# Tuning a nanobody against a Y3-like domain

Target, a glycan binding protein Y3-like domain-containing protein from leotiomyceta: MKTTTILATLAVVLGASIDGVTATCFRSGDIFQDKGNARWHVERACKGYDNQQGFFQGTFAAGESKYTCVQGSTTQKYDITVRNENTNAAIDLNDDDCVLRLHNEINGCDHGGDSTVSGWRFIVDPNNGIC

Starting binder, a nanobody: QVQLQESGGGLVQPGGSLRLSCAASGSISGIPMMGWYRQAPGKQREPVAISFTDGYIDYAEPVKGRFTISRDNAQNKVYLQMNSLKPEDTAVYYCWLQSYRDVYNSWGQGTQVTVSS

Predicted starting complex, target first:
């Protein structure tokens, strides 16, 4: 039951520099308890940590969706999804772009967001409960 | 994949204490999230305490001030010190970890804690 909001900035819409971009916040549902904590987990999932590869690092097959659930607190989880929207090619996701785009779903969206930008879909959704 | 094994459960009277131990089959120093869940009869599994690698710890409200989680990275163990135990703490306690590398959690087999007069 989440409602979509379109954000119009550098990532956006209508004559903006990035073709095909739509930024969308959820309008309802759980609110991030701690945006800093959510950003901290995104950074590690995108860039790796302690010499370990992060979940979203590397190549996504054509049309591949990767999903993970992060237990952000004892009462809130983060459902995080990244999809390569190109159905014809495998594409490597740049680590800094992964961080930037998932961070935008946190920083710009109190209920989380689901945005498509430059052929990629990025979702961060805070939910009550456990993974 | 790291394997987890709990120990230290048992029967204890209200007001008593137990210390749960979780042995990991590999290094835990790089694991971003580790902790304890519990499942009481007829209820869903719930988080009790989560330890993050940056040193932050989050406790479920019913256990705050009574339970303490700790890590021993040198021994690859996680502990749960449970004080002032109540009948409502009766549950199977599971050691748990989550990493960003895989979509799944790793779970121990569980250890029974029974608080009864």
């Amino acid at each position: 039951m989440k409602t979509t909001t379109i954000l119009a900035t550098l990532a956006v819409v209508l004559g903006a520099s990035i073709d095909g971009v739509t930024a969308t916040c959820f309008r309802s549902g759980d609110i991030f308890q701690d945006k800093g904590n959510a950003r901290w987990h995104v950074e590690r999932a995108c860039k790796g940590y302690d010499n370990q590869q992060g979940f979203f690092q590397g190549t996504f097959a054509a049309g591949e969706s990767k999903y993970t659930c992060v237990q952000g607190s004892t009462t809130q989880k983060y459902d995080i999804t990244v999809r390569n929207e190109n159905t014809n090619a495998a594409i490597d996701l740049n680590d800094d772009d992964c961080v930037l785009r998932l961070h935008n779903e946190i920083n710009g969206c109190d209920h989380g967001g689901d945005s498509t930008v430059s052929g990629w879909r990025f979702i961060v959704d805070p939910n009550n409960g456990i993974c | 994949q790291v394997q987890l094994q709990e120990s230290g459960g048992g029967l204890v009277q209200p007001g008593g204490s137990l210390r749960l131990s979780c042995a990991a089959s590999g290094s835990i120093s790089g694991i971003p999230m580790m902790g304890w869940y519990r499942q009481a009869p007829g209820k869903q599994r719930e988080p009790v305490a989560i330890s993050f690698t940056d040193g932050y710890i989050d406790y479920a409200e019913p256990v705050k001030g009574r339970f303490t989680i700790s890590r021993d990275n040198a021994q690859n163990k996680v502990y749960l010190q449970m004080n002032s135990l109540k009948p409502e703490d009766t549950a199977v306690y599971y050691c748990w970890l989550q990493s960003y590398r895989d979509v799944y959690n790793s779970w121990g087999q569980g250890t029974q804690v029974t608080v009864s007069s």

The site spans a helical face (Trp40, His41, Arg44), a strand (Thr68 to Gln71) and loops bearing Tyr49, Phe55 and Thr74. Numbering is sequential along each chain, not an antibody scheme. All structures and binding effects here are computed, not measured.

## S29L + Y100E

In the binder, CDR1 Ser29 grazes target Asp50. CDR3 Tyr100 lies against target His41, Arg44, Ala45, Tyr49 and Val70, hydrogen-bonding to His41 and the Phe55 backbone. Good or bad for predicted binding?

Result: Bad. No reliable pose emerges. Glutamate probably cannot replace the ring's broad packing, though Leu29 may contribute.

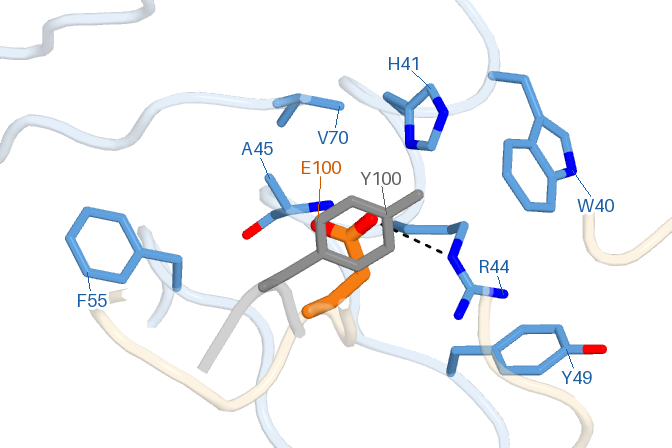
Y100E near target His41, Arg44 and Tyr49, with the old side chain gray, the new orange and target residues blue. Each close-up shows one of several predicted models, with close polar atoms joined by dashes; the description keeps to bonds found in a majority of the models.

## I50T + T53S

In CDR2, Ile50 rests on target Gln71 and Thr74, while Thr53 brushes target Trp40. Is this variant predicted to bind more tightly than the best design so far?

Result: No, more weakly. Its placement is uncertain. Both mutations remove nonpolar surface, which may loosen the fit.

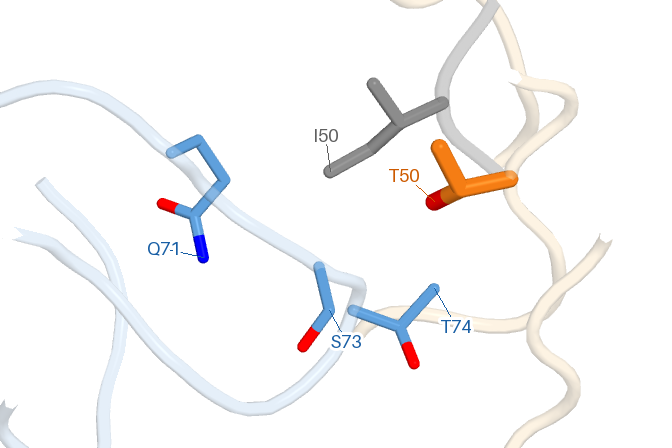
I50T beside target Gln71, Ser73 and Thr74.

## D54E + R101Y

CDR2 Asp54 leans on target Trp40; CDR3 Arg101 skims target Tyr49, Gln52, Gln53 and Phe55. Is the pair predicted to enhance, reduce or preserve affinity?

Result: Enhance, and both mutations carry forward. Glu54 still meets Trp40. Tyr101 hydrogen-bonds to target His41 and packs against it, Arg44, Ala45 and Val70. A neutral ring plausibly suits this arginine-bearing patch better than another positive charge, even though binder Gln98 and Tyr100 give up some contact.

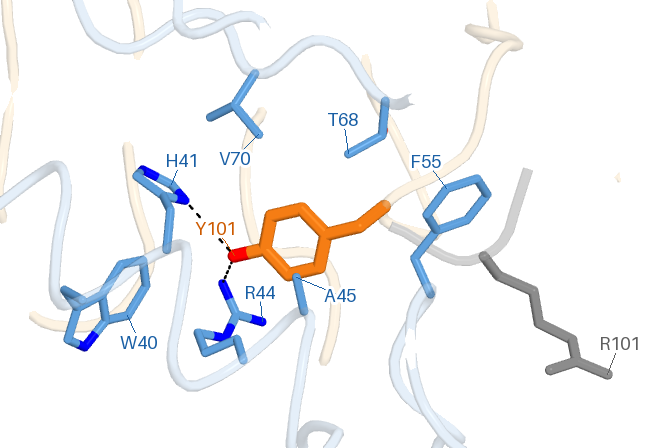
R101Y near target His41, Arg44 and Val70, with the old binder overlaid on the new pose.

## Y100H + V103G

Binder Tyr100 now rests on target Gln52, and Val103 grazes target Tyr67. Predicted gain, loss or wash?

Result: Gain, and both are kept. His100 hydrogen-bonds to Gln52, while the backbones of binder Gly103 and Ser99 bond to target Thr68 and Tyr49, respectively. Smaller residues may let CDR3 settle closer.

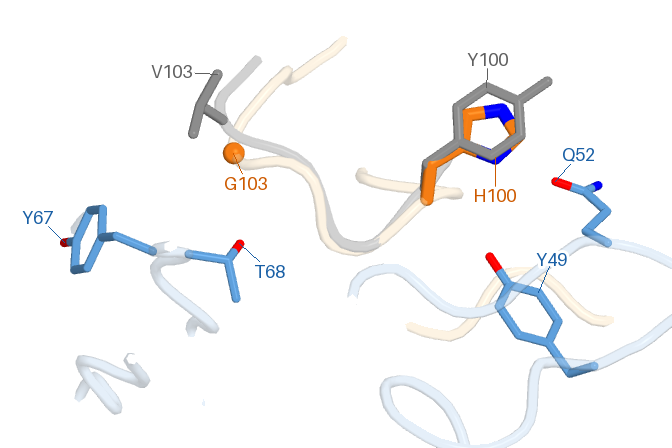
Y100H + V103G with target Tyr49, Gln52, Tyr67 and Thr68.

## M33Q + H100Y

CDR1 Met33 covers target His41, Val70 and Gln71; binder His100 bonds to target Gln52. In the model, does this help, hurt or make no difference?

Result: It hurts badly. Gln33 retains only His41, and Tyr100 trades the hydrogen bond for packing on target Tyr49. Binder Ser99 loses its backbone bond too. Polar glutamine may suit Val70 poorly, but the reversion at 100 could also be responsible.

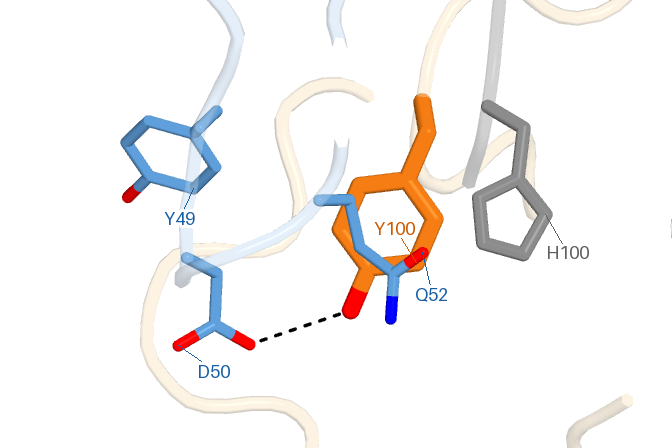
H100Y near target Tyr49, Asp50 and Gln52.

## D102N + N105Q

In CDR3, Asp102 sits against target Phe55, and Asn105 has no steady partner. How does predicted binding look?

Result: Promising: it improves, and both mutations stay. Asn102 merely brushes target Phe55 and Thr68, Gln105 grazes target Cys131, and binder Glu54 picks up packing on target Trp40. Removing charge beside an aromatic ring may help, though these light contacts explain little.

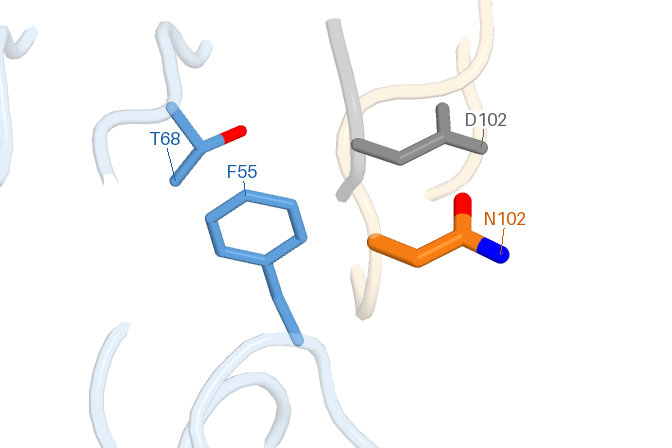
D102N beside target Phe55 and Thr68.

## Y59F + N102E

CDR2 Tyr59 lightly touches target Thr74, as binder Asn102 does target Phe55 and Thr68. Good or bad for modelled binding?

Result: Very bad. Phe59 and Glu102 remain peripheral. Binder His100 gains a hydrogen bond to target His41, but binder Tyr101 leaves target Arg44. Restoring charge at 102 may disturb the loop.

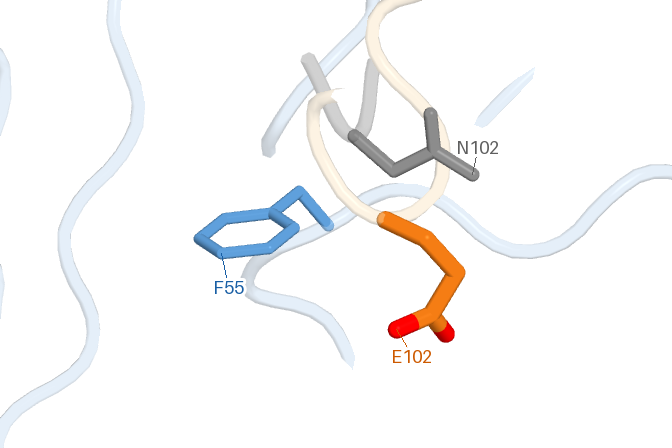
N102E beside target Phe55, with the old binder overlaid on the new pose.

## G30L + H100R

CDR1 Gly30 skims target Tyr49 and Asp50. In the best design so far, His100 now nestles against target Trp40, Arg44 and Tyr49. Should we expect tighter binding?

Result: No, much weaker binding is predicted. Leu30 finds no steady partner. Arg100 retains Trp40 and Tyr49 but brings positive charge close to Arg44, suggesting repulsion.

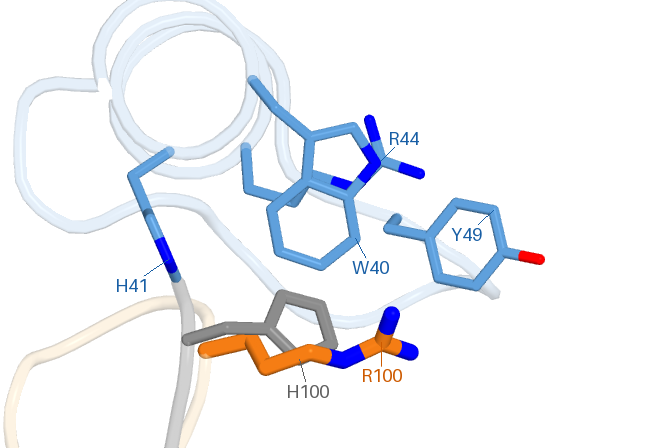
H100R among target Trp40, His41, Arg44 and Tyr49.

## I31Y + I50D

CDR1 Ile31 grazes target Tyr49, and binder Ile50 rests on target Thr74. Is the predicted effect affinity-enhancing, affinity-reducing or neutral?

Result: Strongly affinity-reducing, with no dependable pose. Burying aspartate where isoleucine packed is probably costly; the bulkier Tyr31 may also interfere.

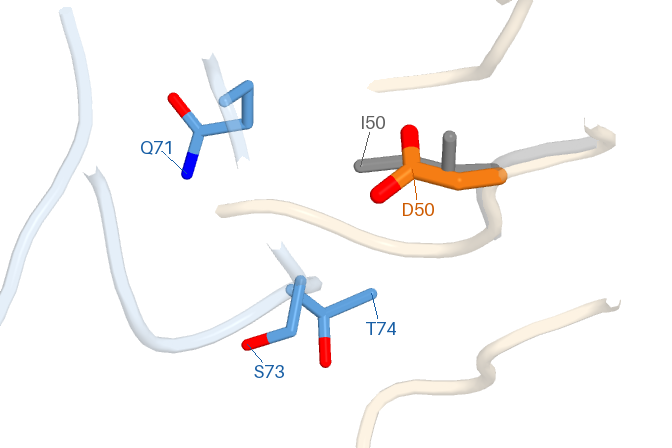
I50D near target Gln71, Ser73 and Thr74, with the variant overlaid on the earlier pose.

## S29L + I50T

Binder Ser29 now brushes target Gln52, while Ile50 contacts target Thr74. Gain, loss or wash in the prediction?

Result: A large loss, and the binder cannot be placed confidently. Every replacement of Ile50 has ended this way, suggesting its hydrophobic bulk matters. Leu29 also appears only in poorer variants, so neither is isolated.

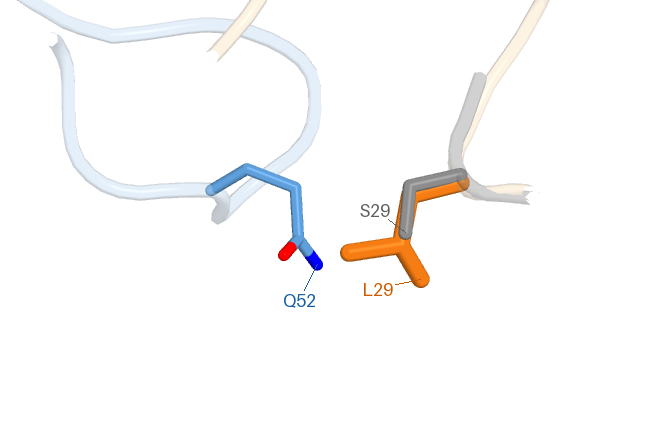
S29L near target Gln52, with the variant overlaid on the earlier pose.

## T53F + Q105I

Binder Thr53 now packs against target Trp40, and Gln105 grazes target Cys131. Is this predicted to help, hurt or be neutral?

Result: Roughly neutral, so it is not adopted. Phe53 and Ile105 keep the same partners. Binder Gly30 gains a backbone bond to target Asp50 while binder Glu54 leaves Trp40, perhaps an even trade.

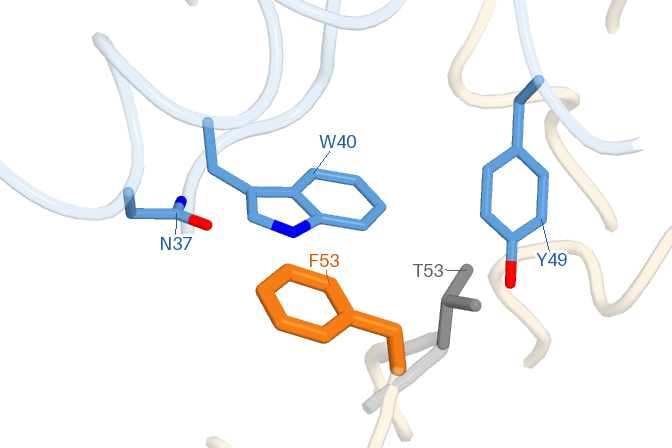
T53F near target Asn37, Trp40 and Tyr49.

## H100L + Y101D

Binder His100 contacts target Trp40, Arg44 and Tyr49. Binder Tyr101 now lies on target Arg44, Tyr49 and Gln52, pairing its backbone with Phe55. What is the computed outlook for binding?

Result: Very poor, without a trustworthy pose. Aspartate could in principle attract Arg44, but that apparently cannot make up for losing both rings.

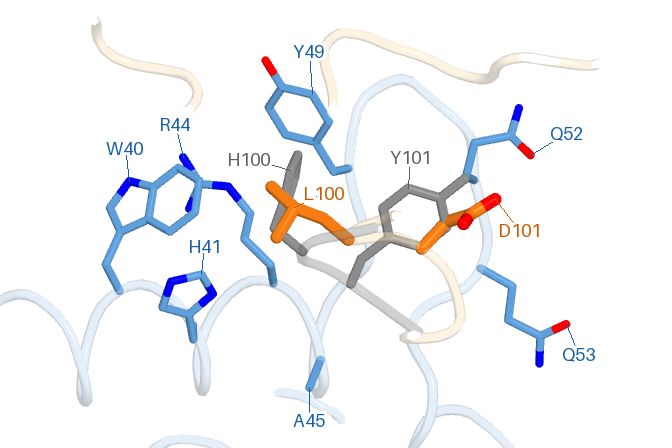
H100L + Y101D near target Trp40, Arg44 and Tyr49, with the variant overlaid on the earlier pose.

## Q98S + H100M

CDR3 Gln98 hydrogen-bonds to the backbone of target Cys69 and Gln71; binder His100 sits by target Trp40, Arg44 and Tyr49. Good or bad for predicted binding?

Result: Very bad, and no convincing pose forms. Serine is probably too short to bridge to the strand, and methionine lacks histidine's flat, polar ring.

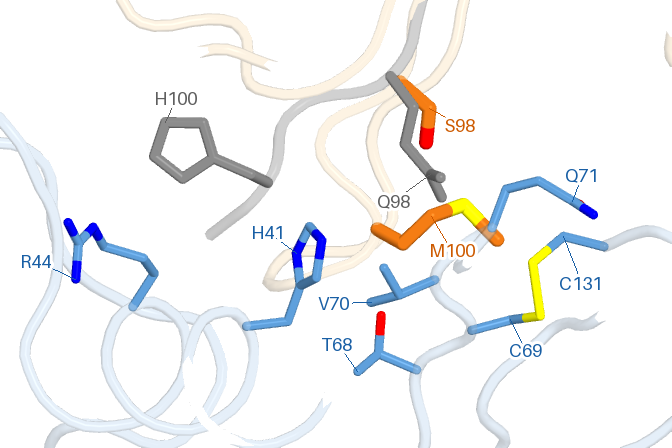
Q98S + H100M near target Arg44, Cys69 and Gln71, with the variant overlaid on the earlier pose.

## D58P + N102R

CDR2 Asp58 meets target Ser73 and Thr74, hydrogen-bonding to the threonine's side chain and backbone. Binder Asn102 skims target Phe55 and Thr68. Does the model predict tighter binding?

Result: No, far weaker. Pro58 keeps only Ser73. Arg102 packs on Phe55 and bonds to the target Tyr67 backbone, which seemingly cannot offset the lost Thr74 bonds or the added charge.

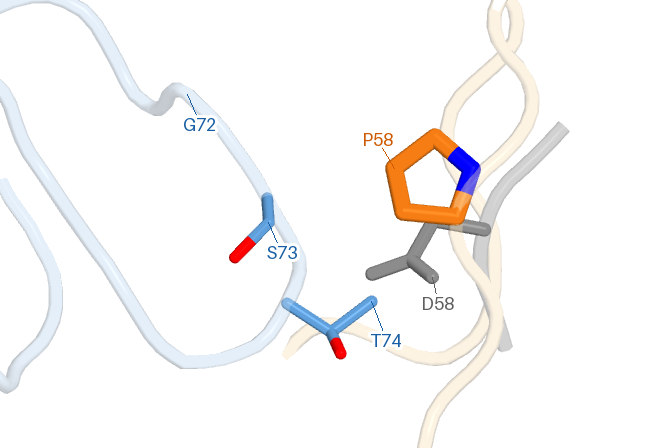
D58P beside target Gly72, Ser73 and Thr74.

## Y59D + Y101F

Binder Tyr59 brushes target Thr74. Binder Tyr101 contacts target Arg44, Tyr49, Gln52 and the Phe55 backbone. Is affinity predicted to rise, fall or hold?

Result: It falls sharply. Asp59 still grazes Thr74, Phe101 retains only Gln52, and binder Thr53 and Glu54 leave target Trp40. The hydroxyl at 101 may help seat the ring, but both Tyr59 replacements accompany large losses too.

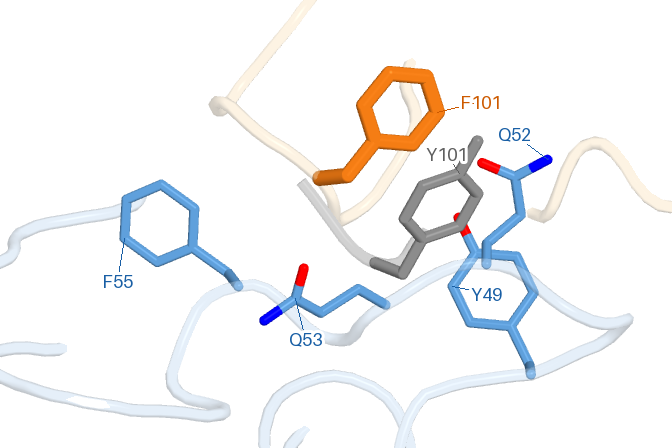
Y101F near target Tyr49, Gln52 and Phe55, with the old binder overlaid on the new pose.

## T53I + N102R

Binder Thr53 leans on target Trp40, and Asn102 lightly touches target Phe55 and Thr68. Modelled gain, loss or wash?

Result: A heavy loss. Ile53 keeps Trp40 and Arg102 only brushes Phe55, while binder Tyr101 exchanges target Arg44 for Gln53. Since a larger residue was tolerated at 53, arginine is the likelier cause, though isoleucine's branching could matter.

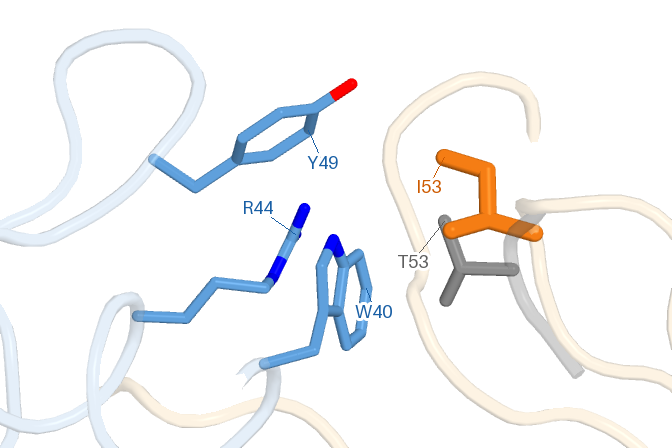
T53I near target Trp40, Arg44 and Tyr49.

## The best design

The overall best carries D54E + Y100H + R101Y + D102N + V103G + N105Q. It is predicted to bind far better than the starting nanobody, with a confidently modelled interface.

Final sequence: QVQLQESGGGLVQPGGSLRLSCAASGSISGIPMMGWYRQAPGKQREPVAISFTEGYIDYAEPVKGRFTISRDNAQNKVYLQMNSLKPEDTAVYYCWLQSHYNGYQSWGQGTQVTVSS

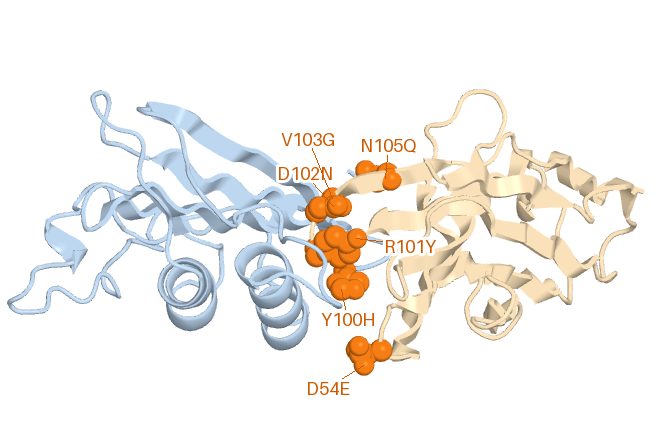
The final complex, with the target pale blue, the binder pale orange and mutated side chains as orange spheres.

## What this target wants

Mutations came in pairs, so individual preferences are inferences. The predictions favor polar rings in CDR3: His100 and Tyr101 covering target Trp40, Arg44 and Tyr49. They also favor hydrogen bonds from binder Gln98 to the target strand and from binder Asp58 to target Thr74.

Hydrophobic packing supports these anchors, with binder Met33 on target His41, Ile50 on Thr74, Trp96 on Gln71, and framework Tyr37 and Pro47 on Ile130. Binder Thr53 and Glu54 meet target Trp40, and neutral Asn102 and small Gly103 appear to suit the loop.

The predictions argue against positive charge near target Arg44, either charge at binder 102, smaller polar residues at 50, shortening Gln98, and replacing Asp58, Tyr59 or the rings at 100 and 101.